The target was a co-chaperone DjlA N-terminal domain-containing protein from Bacteroidota. Its site was a largely helical surface, hydrophobic in the middle and charged at the edges.

Target sequence: MKYTFEKNTIMDALQRIYYAIGLLAYSVAKADGEIQKEEKERLQNILLEEFKNGYADTDISEIIFEILRKDKQNYETAYNWAINELKVCSHKLTPEIKLHLLAVMNKVAKAFPPVTYNEEVVMNKLETDIQKL

Starting 94-residue minibinder: KKKKEEEKEELEEEIEELEKIIAILEKIKNKLMDIIFELADLKDELDDDDDDDAKEIGQIILYLAEIVIKTHIIIKDLKKEIKRLEKRIEKLMQ

In silico complex, binder last:
């Protein structure tokens, strides 16, 4: 068996999950239209609460979210990129992690009121796509 | 005693080298961010008739953003190593 160069030699599976969360948070926020400064702060608070005392690499999520916000990236492109990143680490996506990811994303969606039709479409698609991983 | 001072100096030198590397990486990260935002400005100058070109630039920005994230991770790891070395100096001087 030949040794395979790991695609994520610098970024481990958990760090890749945080990268995907940032992409998904951007996709959900952008589906509602213009992203306000207060929405970025709400994302930070949600991530800190869900990952206890900032133990996790939540700064990865925040960095990519801010880059995409300034870039005015297309929300469907950010979504597809996030799903592809989760596919790379699908072997680490236990049912528990999938549920936690969905719980975080539901909180993100609710943090950007009002919940729009586009936001509901994105969250429904996410539930389906995560089950397929 | 003299051996402890020599080891302390070696650890301090290692910390200084790591700090130099971190400074270089932070400059590289900042330059990558500048490039990303210049590409974002170029993307904004394209109208709907160049939709495919705007999508290509958006994908390039995502590739560069991943490099920014990887650079950020390396910087964090180097800062953790500096903390480990500082603790070794602290224990040595007890």
């Amino acid at each position: 068996m030949k040794y395979t160069f790991e695609k994520n030699t610098i970024m481990d599976a958990l760090q890749r999950i945080y990268y995907a969360i940032g992409l998904l948070a951007y996709s959900v926020a952008k589906a509602d239209g213009e992203i306000q400064k207060e929405e970025k702060e709400r994302l930070q608070n949600i991530l800190l609460e869900e990952f206890k005392n900032g133990y996790a690499d939540t700064d990865i999520s925040e960095i990519i979210f801010e880059i995409l916000r300034k870039d005015k990236q297309n929300y469907e492109t950010a979504y597809n990129w996030a799903i592809n990143e989760l596919k790379v680490c699908s072997h680490k996506l236990t049912p528990e992690i999938k549920l936690h990811l969905l719980a975080v994303m539901n909180k993100v969606a609710k943090a950007f009121p009002p919940v729009t039709y586009n936001e509901e479409v994105v969250m429904n698609k996410l539930e389906t796509d995560i089950q397929k991983l | 005693k003299k051996k402890k001072e020599e080891e302390k100096e070696e650890l301090e030198e290692e910390i200084e080298e790591l700090e130099k590397i971190i400074a270089i990486l932070e400059k590289i990260k900042n330059k990558l961010m500048d490039i990303i935002f210049e590409l974002a400005d170029l993307k904004d100058e394209l109208d709907d008739d160049d939709d495919d070109d705007a999508k290509e630039i958006g994908q390039i920005i995502l590739y560069l953003a991943e490099i920014v994230i990887k650079t950020h991770i390396i910087i964090k790891d180097l800062k953790k190593e500096i903390k480990r070395l500082e603790k070794r100096i602290e224990k040595l001087m007890q």

The binder's second helix lay across target Y19, I60, I63 and I67, while its first reached target K70 and D71. All structures and binding changes here came from computation, not measurement.

## Mutant 1

M33I+I36K+A65I altered the binder around target I67, which M33 and A65 rested against and I36 grazed. As I read it, this was a large loss for predicted binding. No reliable pose emerged; crowding or a new charge beside the target's isoleucine may have been responsible.

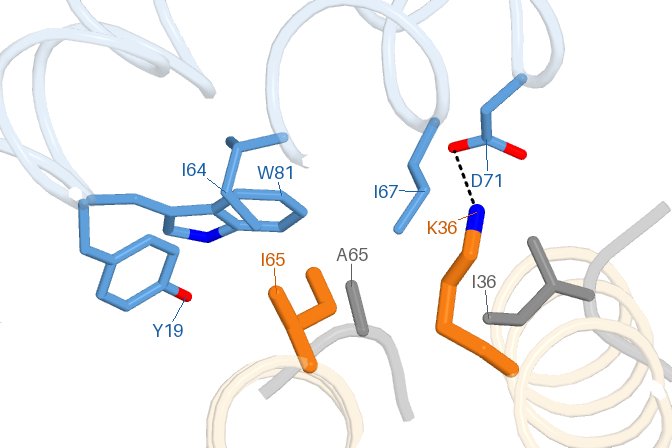
A65I+I36K is shown near target I64 and I67, with old side chains gray, new ones orange and target residues blue. In every panel, a dashed line is a polar contact in that particular model; the description keeps to bonds found in a majority of the models.

## Mutant 2

M33Q+I69L replaced the methionine on target I67 and an isoleucine nestled among target M11, Y19, I60 and I63. Predicted affinity trailed that of the incumbent, still the starting design. The binder could not be placed confidently, perhaps because this hydrophobic patch disfavored polarity or altered branching.

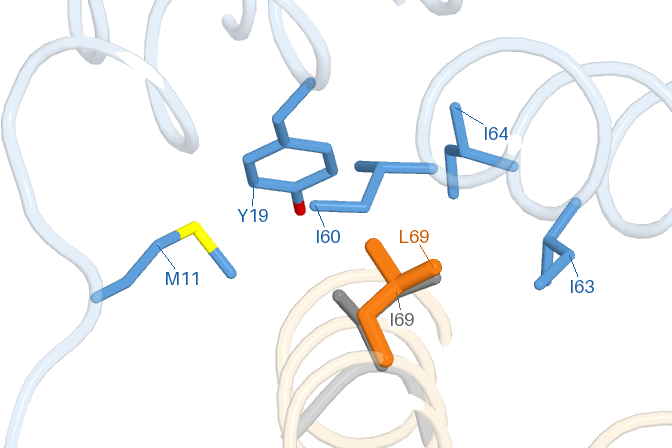
I69L is shown among target M11, Y19, I60 and I63.

## Mutant 3

In L62M+E66W, the leucine had touched target L68 and W81, and the glutamate had paired with target R16 beside Y19 and E85. Binding was expected to fall. Binder W66 gained packing and a hydrogen bond to target Y19, but that apparently did not repay losing the salt bridge and the target L68 contact.

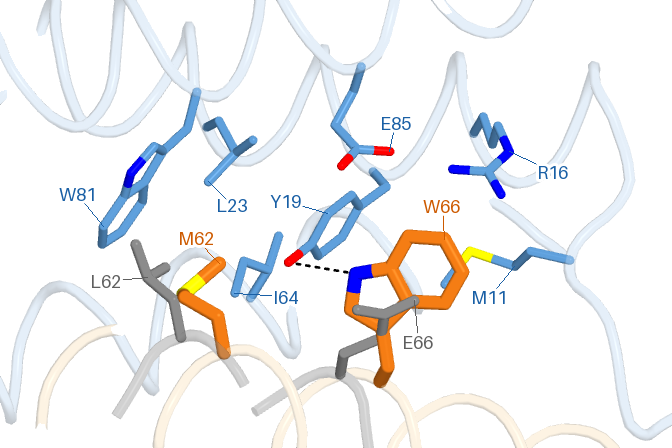
L62M+E66W is shown with target R16, Y19 and W81.

## Mutant 4

E66D+L78F shortened that glutamate and enlarged a leucine with no steady partner. The modelled bond with the target was stronger, making this the incumbent. Binder D66 traded the salt bridge for a hydrogen bond to target Y19, and binder F78 reached target Y3. Either could have supplied the gain.

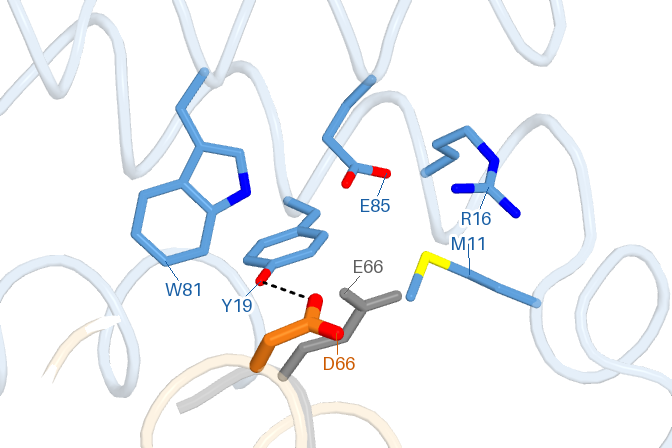
E66D is shown with target R16, Y19 and E85.

## Mutant 5

D44R+I69A reversed a charge paired with target K72 and truncated the isoleucine on target Y19, I60, I63 and I64. Affinity was predicted to decrease sharply, and no dependable pose remained. Charge repulsion and a hydrophobic cavity were both plausible causes.

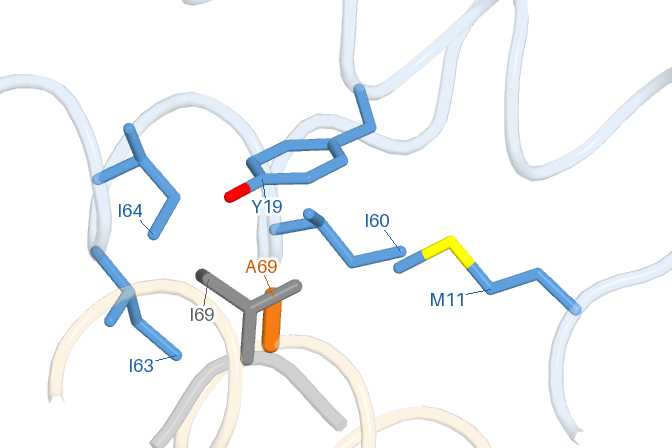
I69A is shown among target Y19, I60, I63 and I64.

## Mutant 6

D66K+I74T replaced the aspartate bonded to target Y19 and an isoleucine on target I10. Against the incumbent, computed affinity showed a large loss. Binder K66 formed a salt bridge with target E85 but lost the hydrogen bond, while binder T74 met target F5. Charge pairing seemingly could not offset the disturbed fit.

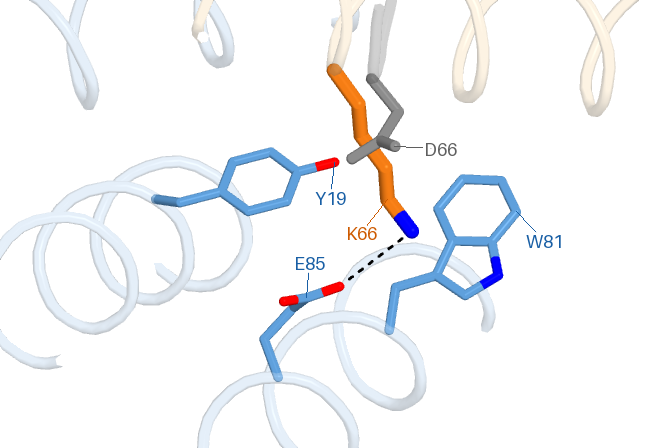
D66K is shown with target Y19, W81 and E85.

## Mutant 7

In G58S+I61V+Y63H, the glycine had grazed target Q73, the isoleucine had leaned on target D71, and the tyrosine had lacked a steady partner. I read the prediction as a gain, and all three were carried forward. Binder S58 hydrogen-bonded to target D71 and, through its backbone, target Q73. The valine kept the old contact and the histidine met target W81. The new hydrogen bonds probably helped, though no mutation was isolated.

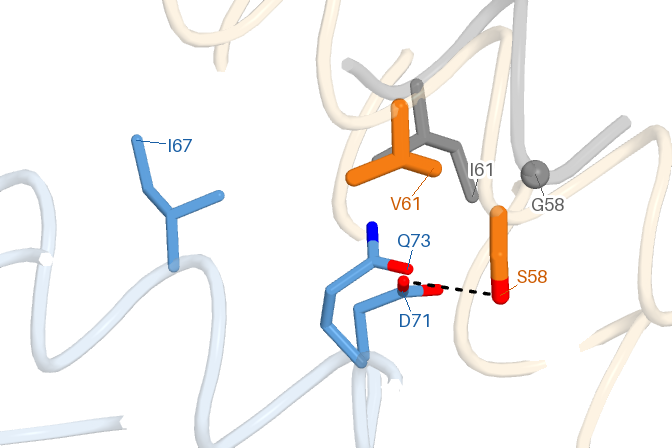
G58S+I61V is shown with target I67, D71 and Q73.

## Mutant 8

L85Y+K87R changed two residues without lasting target contacts. Predicted affinity roughly equalled that of the incumbent, which stayed. The tyrosine only brushed target Y3 and the arginine found no partner, so both were probably too peripheral to matter.

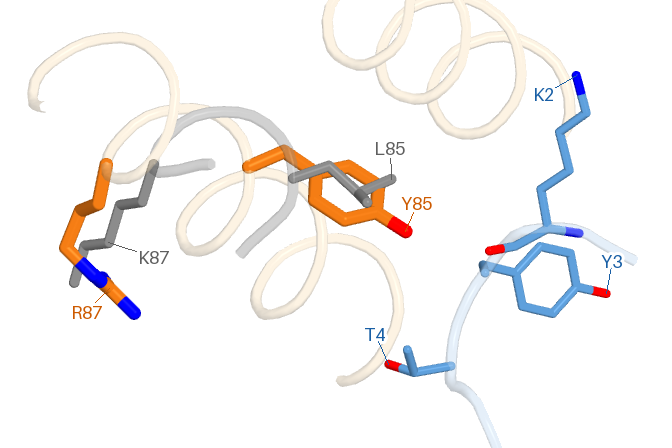
L85Y+K87R is shown with target K2, Y3 and T4.

## Mutant 9

A65G+D77N trimmed the alanine on target I67 and neutralized an aspartate skimming target I10 and Q15. Binding was expected to rise, and this became the incumbent. Binder N77 hydrogen-bonded to target Q15 and the backbone of target N8 and I10, plausibly because an amide can donate hydrogen bonds as well as accept them. The glycine made little contact, but binder V68 now met target I67, so either mutation may have contributed.

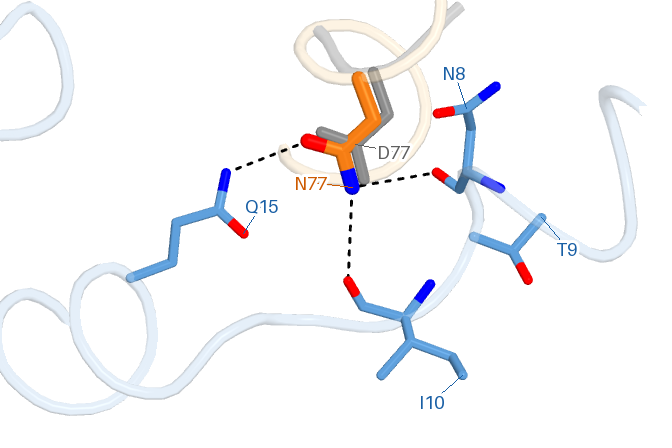
D77N is shown with target N8, I10 and Q15.

## Mutant 10

F37W+K76Y replaced the phenylalanine on target K70 and a lysine bonded to target A56, D57 and D59. The modelled bond was about as strong as in the incumbent, which was retained. The tryptophan added target I67, and the tyrosine lay against target Y55 and D57. Extra packing may have balanced the lost salt bridges.

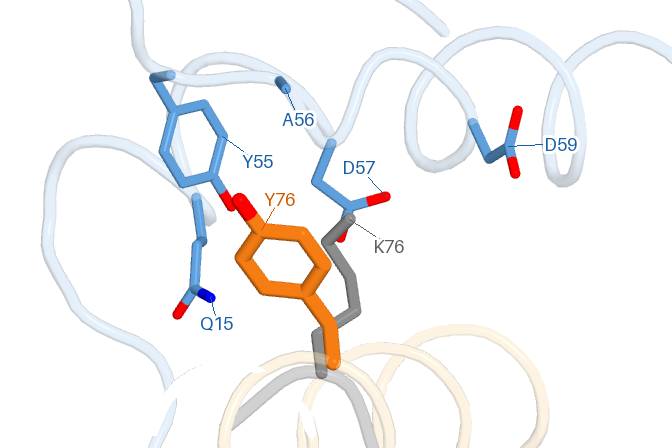
K76Y is shown with target Y55, D57 and D59.

## Mutant 11

D44N+K80R changed the aspartate paired with target K72 and a lysine grazing target Q15 and D57. Affinity was predicted to stay put, and neither was kept. The asparagine lost its salt bridge while the arginine made one with target D57, possibly an even trade.

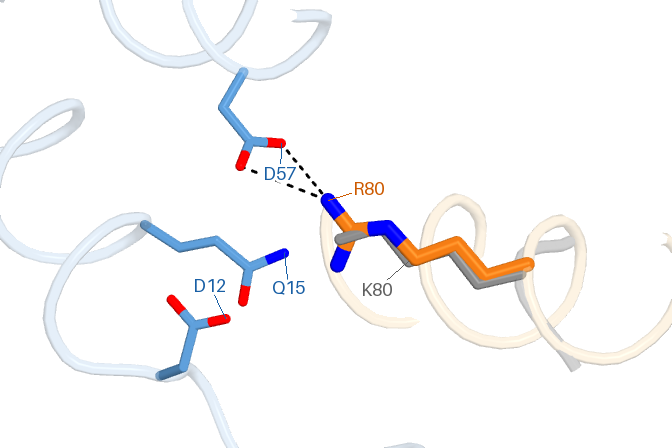
K80R is shown with target D12, Q15 and D57.

## Mutant 12

K29Y+K87R replaced two lysines lacking steady partners. Compared with the incumbent, computed affinity showed no real change, and neither was adopted. Only the tyrosine reached the target, at I63, apparently too lightly to help.

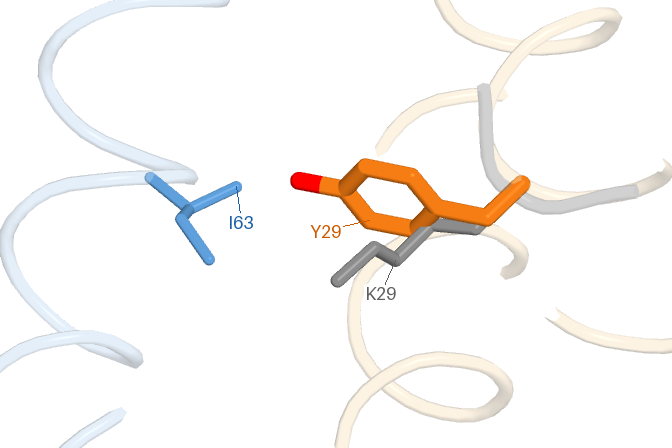
K29Y is shown with target I63.

## Mutant 13

F37Y+S58D altered the ring on target K70 and the serine bonded to target D71 and Q73. To my eye, this was a non-event for predicted binding, and the incumbent stood. The tyrosine kept the ring's contact. Binder D58 put like charge beside target D71, perhaps offset by packing against target Q73 while retaining the backbone bond.

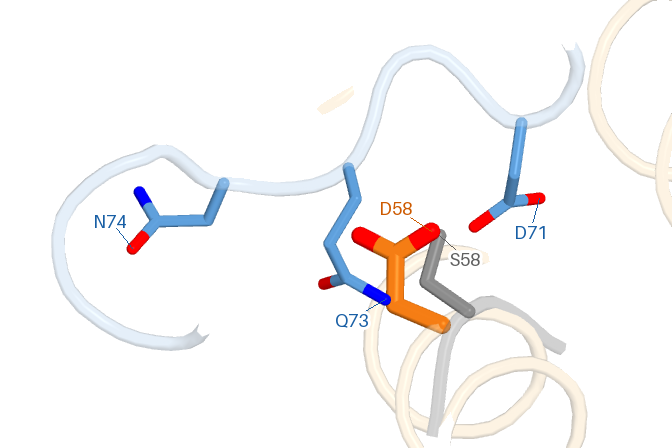
S58D is shown with target D71 and Q73.

## Mutant 14

S58T+N77Y changed that same serine and the asparagine bonded to target N8, I10 and Q15. Predicted affinity trailed the incumbent's by a wide margin. The threonine lost the bond to target D71, and the tyrosine exchanged the whole amide network for contact with target F5. The missing hydrogen bonds were the likely cost.

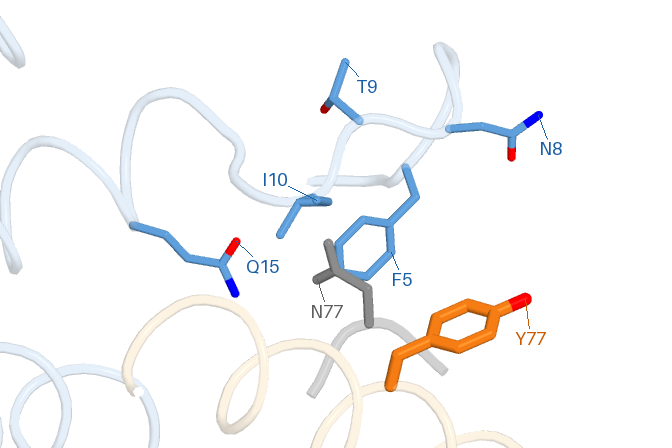
N77Y is shown with target F5, N8, I10 and Q15.

## Mutant 15

F37D+E81D replaced residues resting on target K70 and T4, respectively. The model expected binding to fall. Binder D37 formed a salt bridge with target K70, while binder D81 merely grazed target Y3. An exposed ion pair may have been worth less than the packing surrendered.

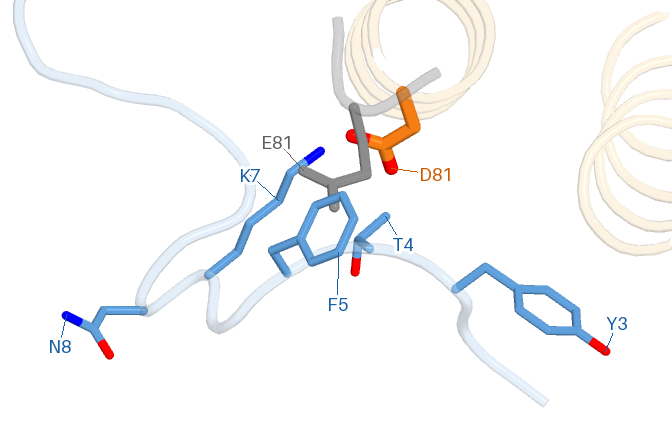
E81D is shown with target Y3 and T4.

## Mutant 16

In I36V+D66E+L85Y, the isoleucine had touched target I67, the aspartate target Y19 and W81, and the leucine nothing steadily. The modelled bond was weaker than in the incumbent. The valine kept its contact and the tyrosine made none, but binder E66 lost the hydrogen bond to target Y19 and the contact with target W81. Binder N77 also released target Q15. The longer acid seemed the likeliest cause.

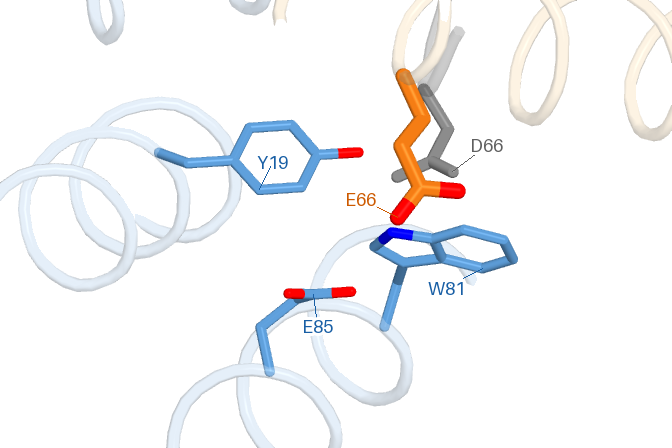
D66E is shown with target Y19, W81 and E85.

## Mutant 17

E17D+D66Q shortened a glutamate on target M1 and replaced the aspartate bonded to target Y19. Affinity was predicted to decrease steeply. Binder D17 only brushed target Y3, binder Q66 hydrogen-bonded to target E85 instead of Y19, and binder N77 again released target Q15. This suggested that fit at binder position 66 outweighed relief of charge repulsion, though E17D may have shared the blame.

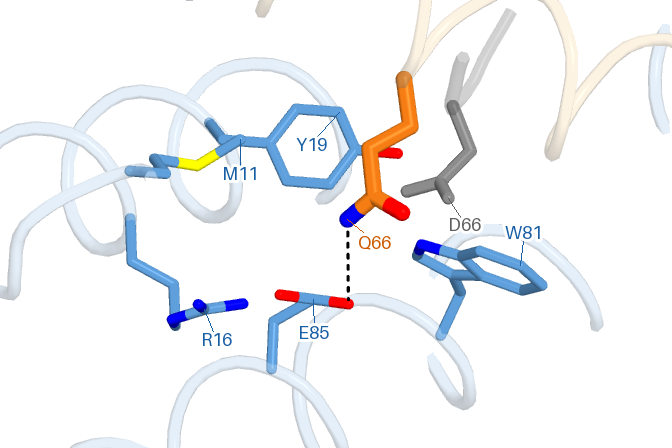
D66Q is shown with target Y19, W81 and E85.

## Mutant 18

E14Q+K70V changed a glutamate grazing target T4 and the lysine on target M11. Relative to the incumbent, the binder showed a loss of predicted affinity. The glutamine had no steady partner, and the valine met target E6, K7 and I10 in a shifted pose. That shift cost contacts with target Q73 and W81, which probably explained the decline.

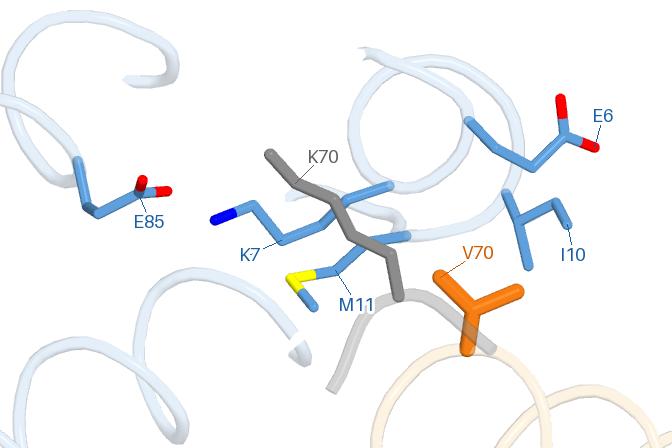
K70V is shown with target E6, K7, I10 and M11.

## Mutant 19

E17M+L62F replaced residues lying against target M1 and W81, respectively. As I saw it, this was a loss for predicted binding. The methionine made no lasting contact, whereas the phenylalanine touched target L23, L68, Q73, T77, A78 and W81. The contacts did not clearly explain the result.

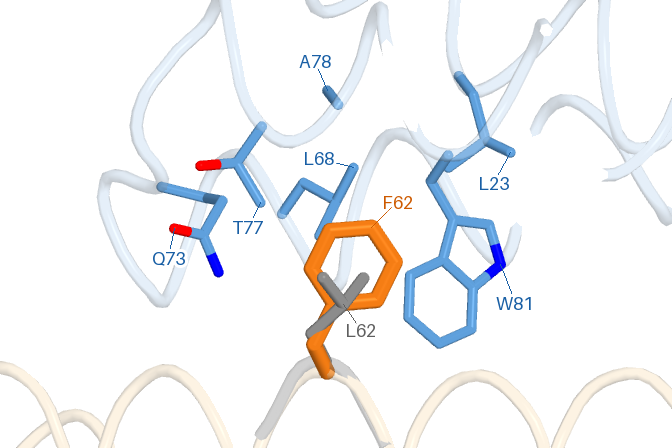
L62F is shown with target L23, L68, T77 and W81.

## The resulting design

The best design was mutant 9, carrying G58S+I61V+Y63H+A65G+E66D+D77N+L78F. It was predicted to bind far better than the start, with a confidently modelled interface.

Final sequence: KKKKEEEKEELEEEIEELEKIIAILEKIKNKLMDIIFELADLKDELDDDDDDDAKEISQIVLHLGDIVIKTHIIIKNFKKEIKRLEKRIEKLMQ

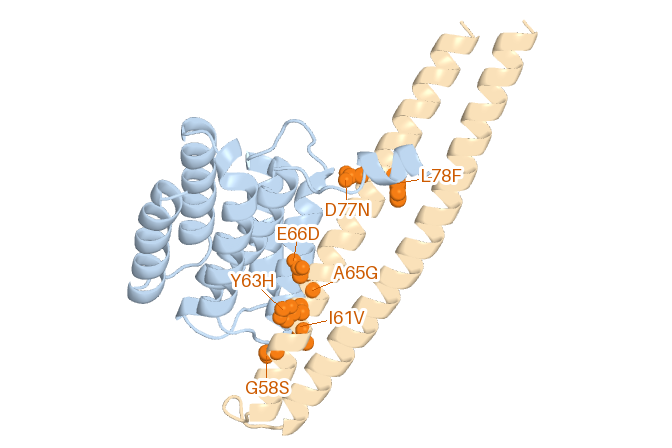
The final complex is shown with the target pale blue, the binder pale orange and side chains differing from the start as orange spheres.

The predictions favored a hydrophobic center, with binder I69 and I73 on the patch around target I60, and binder M33, I36 and V68 around target I67. They also favored compact polar residues: binder D66 at target Y19, S58 at target D71 and Q73, and N77 at target N8, I10 and Q15. Rings lined the edges, with binder H63 on target W81, F37 on target K70 and F78 on target T4, F5 and N8. Because mutations always came in groups, each preference remained an inference.

The predictions tolerated other aromatics at binder position 37 and the swaps tried at 29, 76, 80 and 87. They disfavored mutants that disturbed binder M33 or I69, replaced L62 or K70, put a ring at 77, or placed anything longer than aspartate at 66, even when a new salt bridge or broader packing appeared.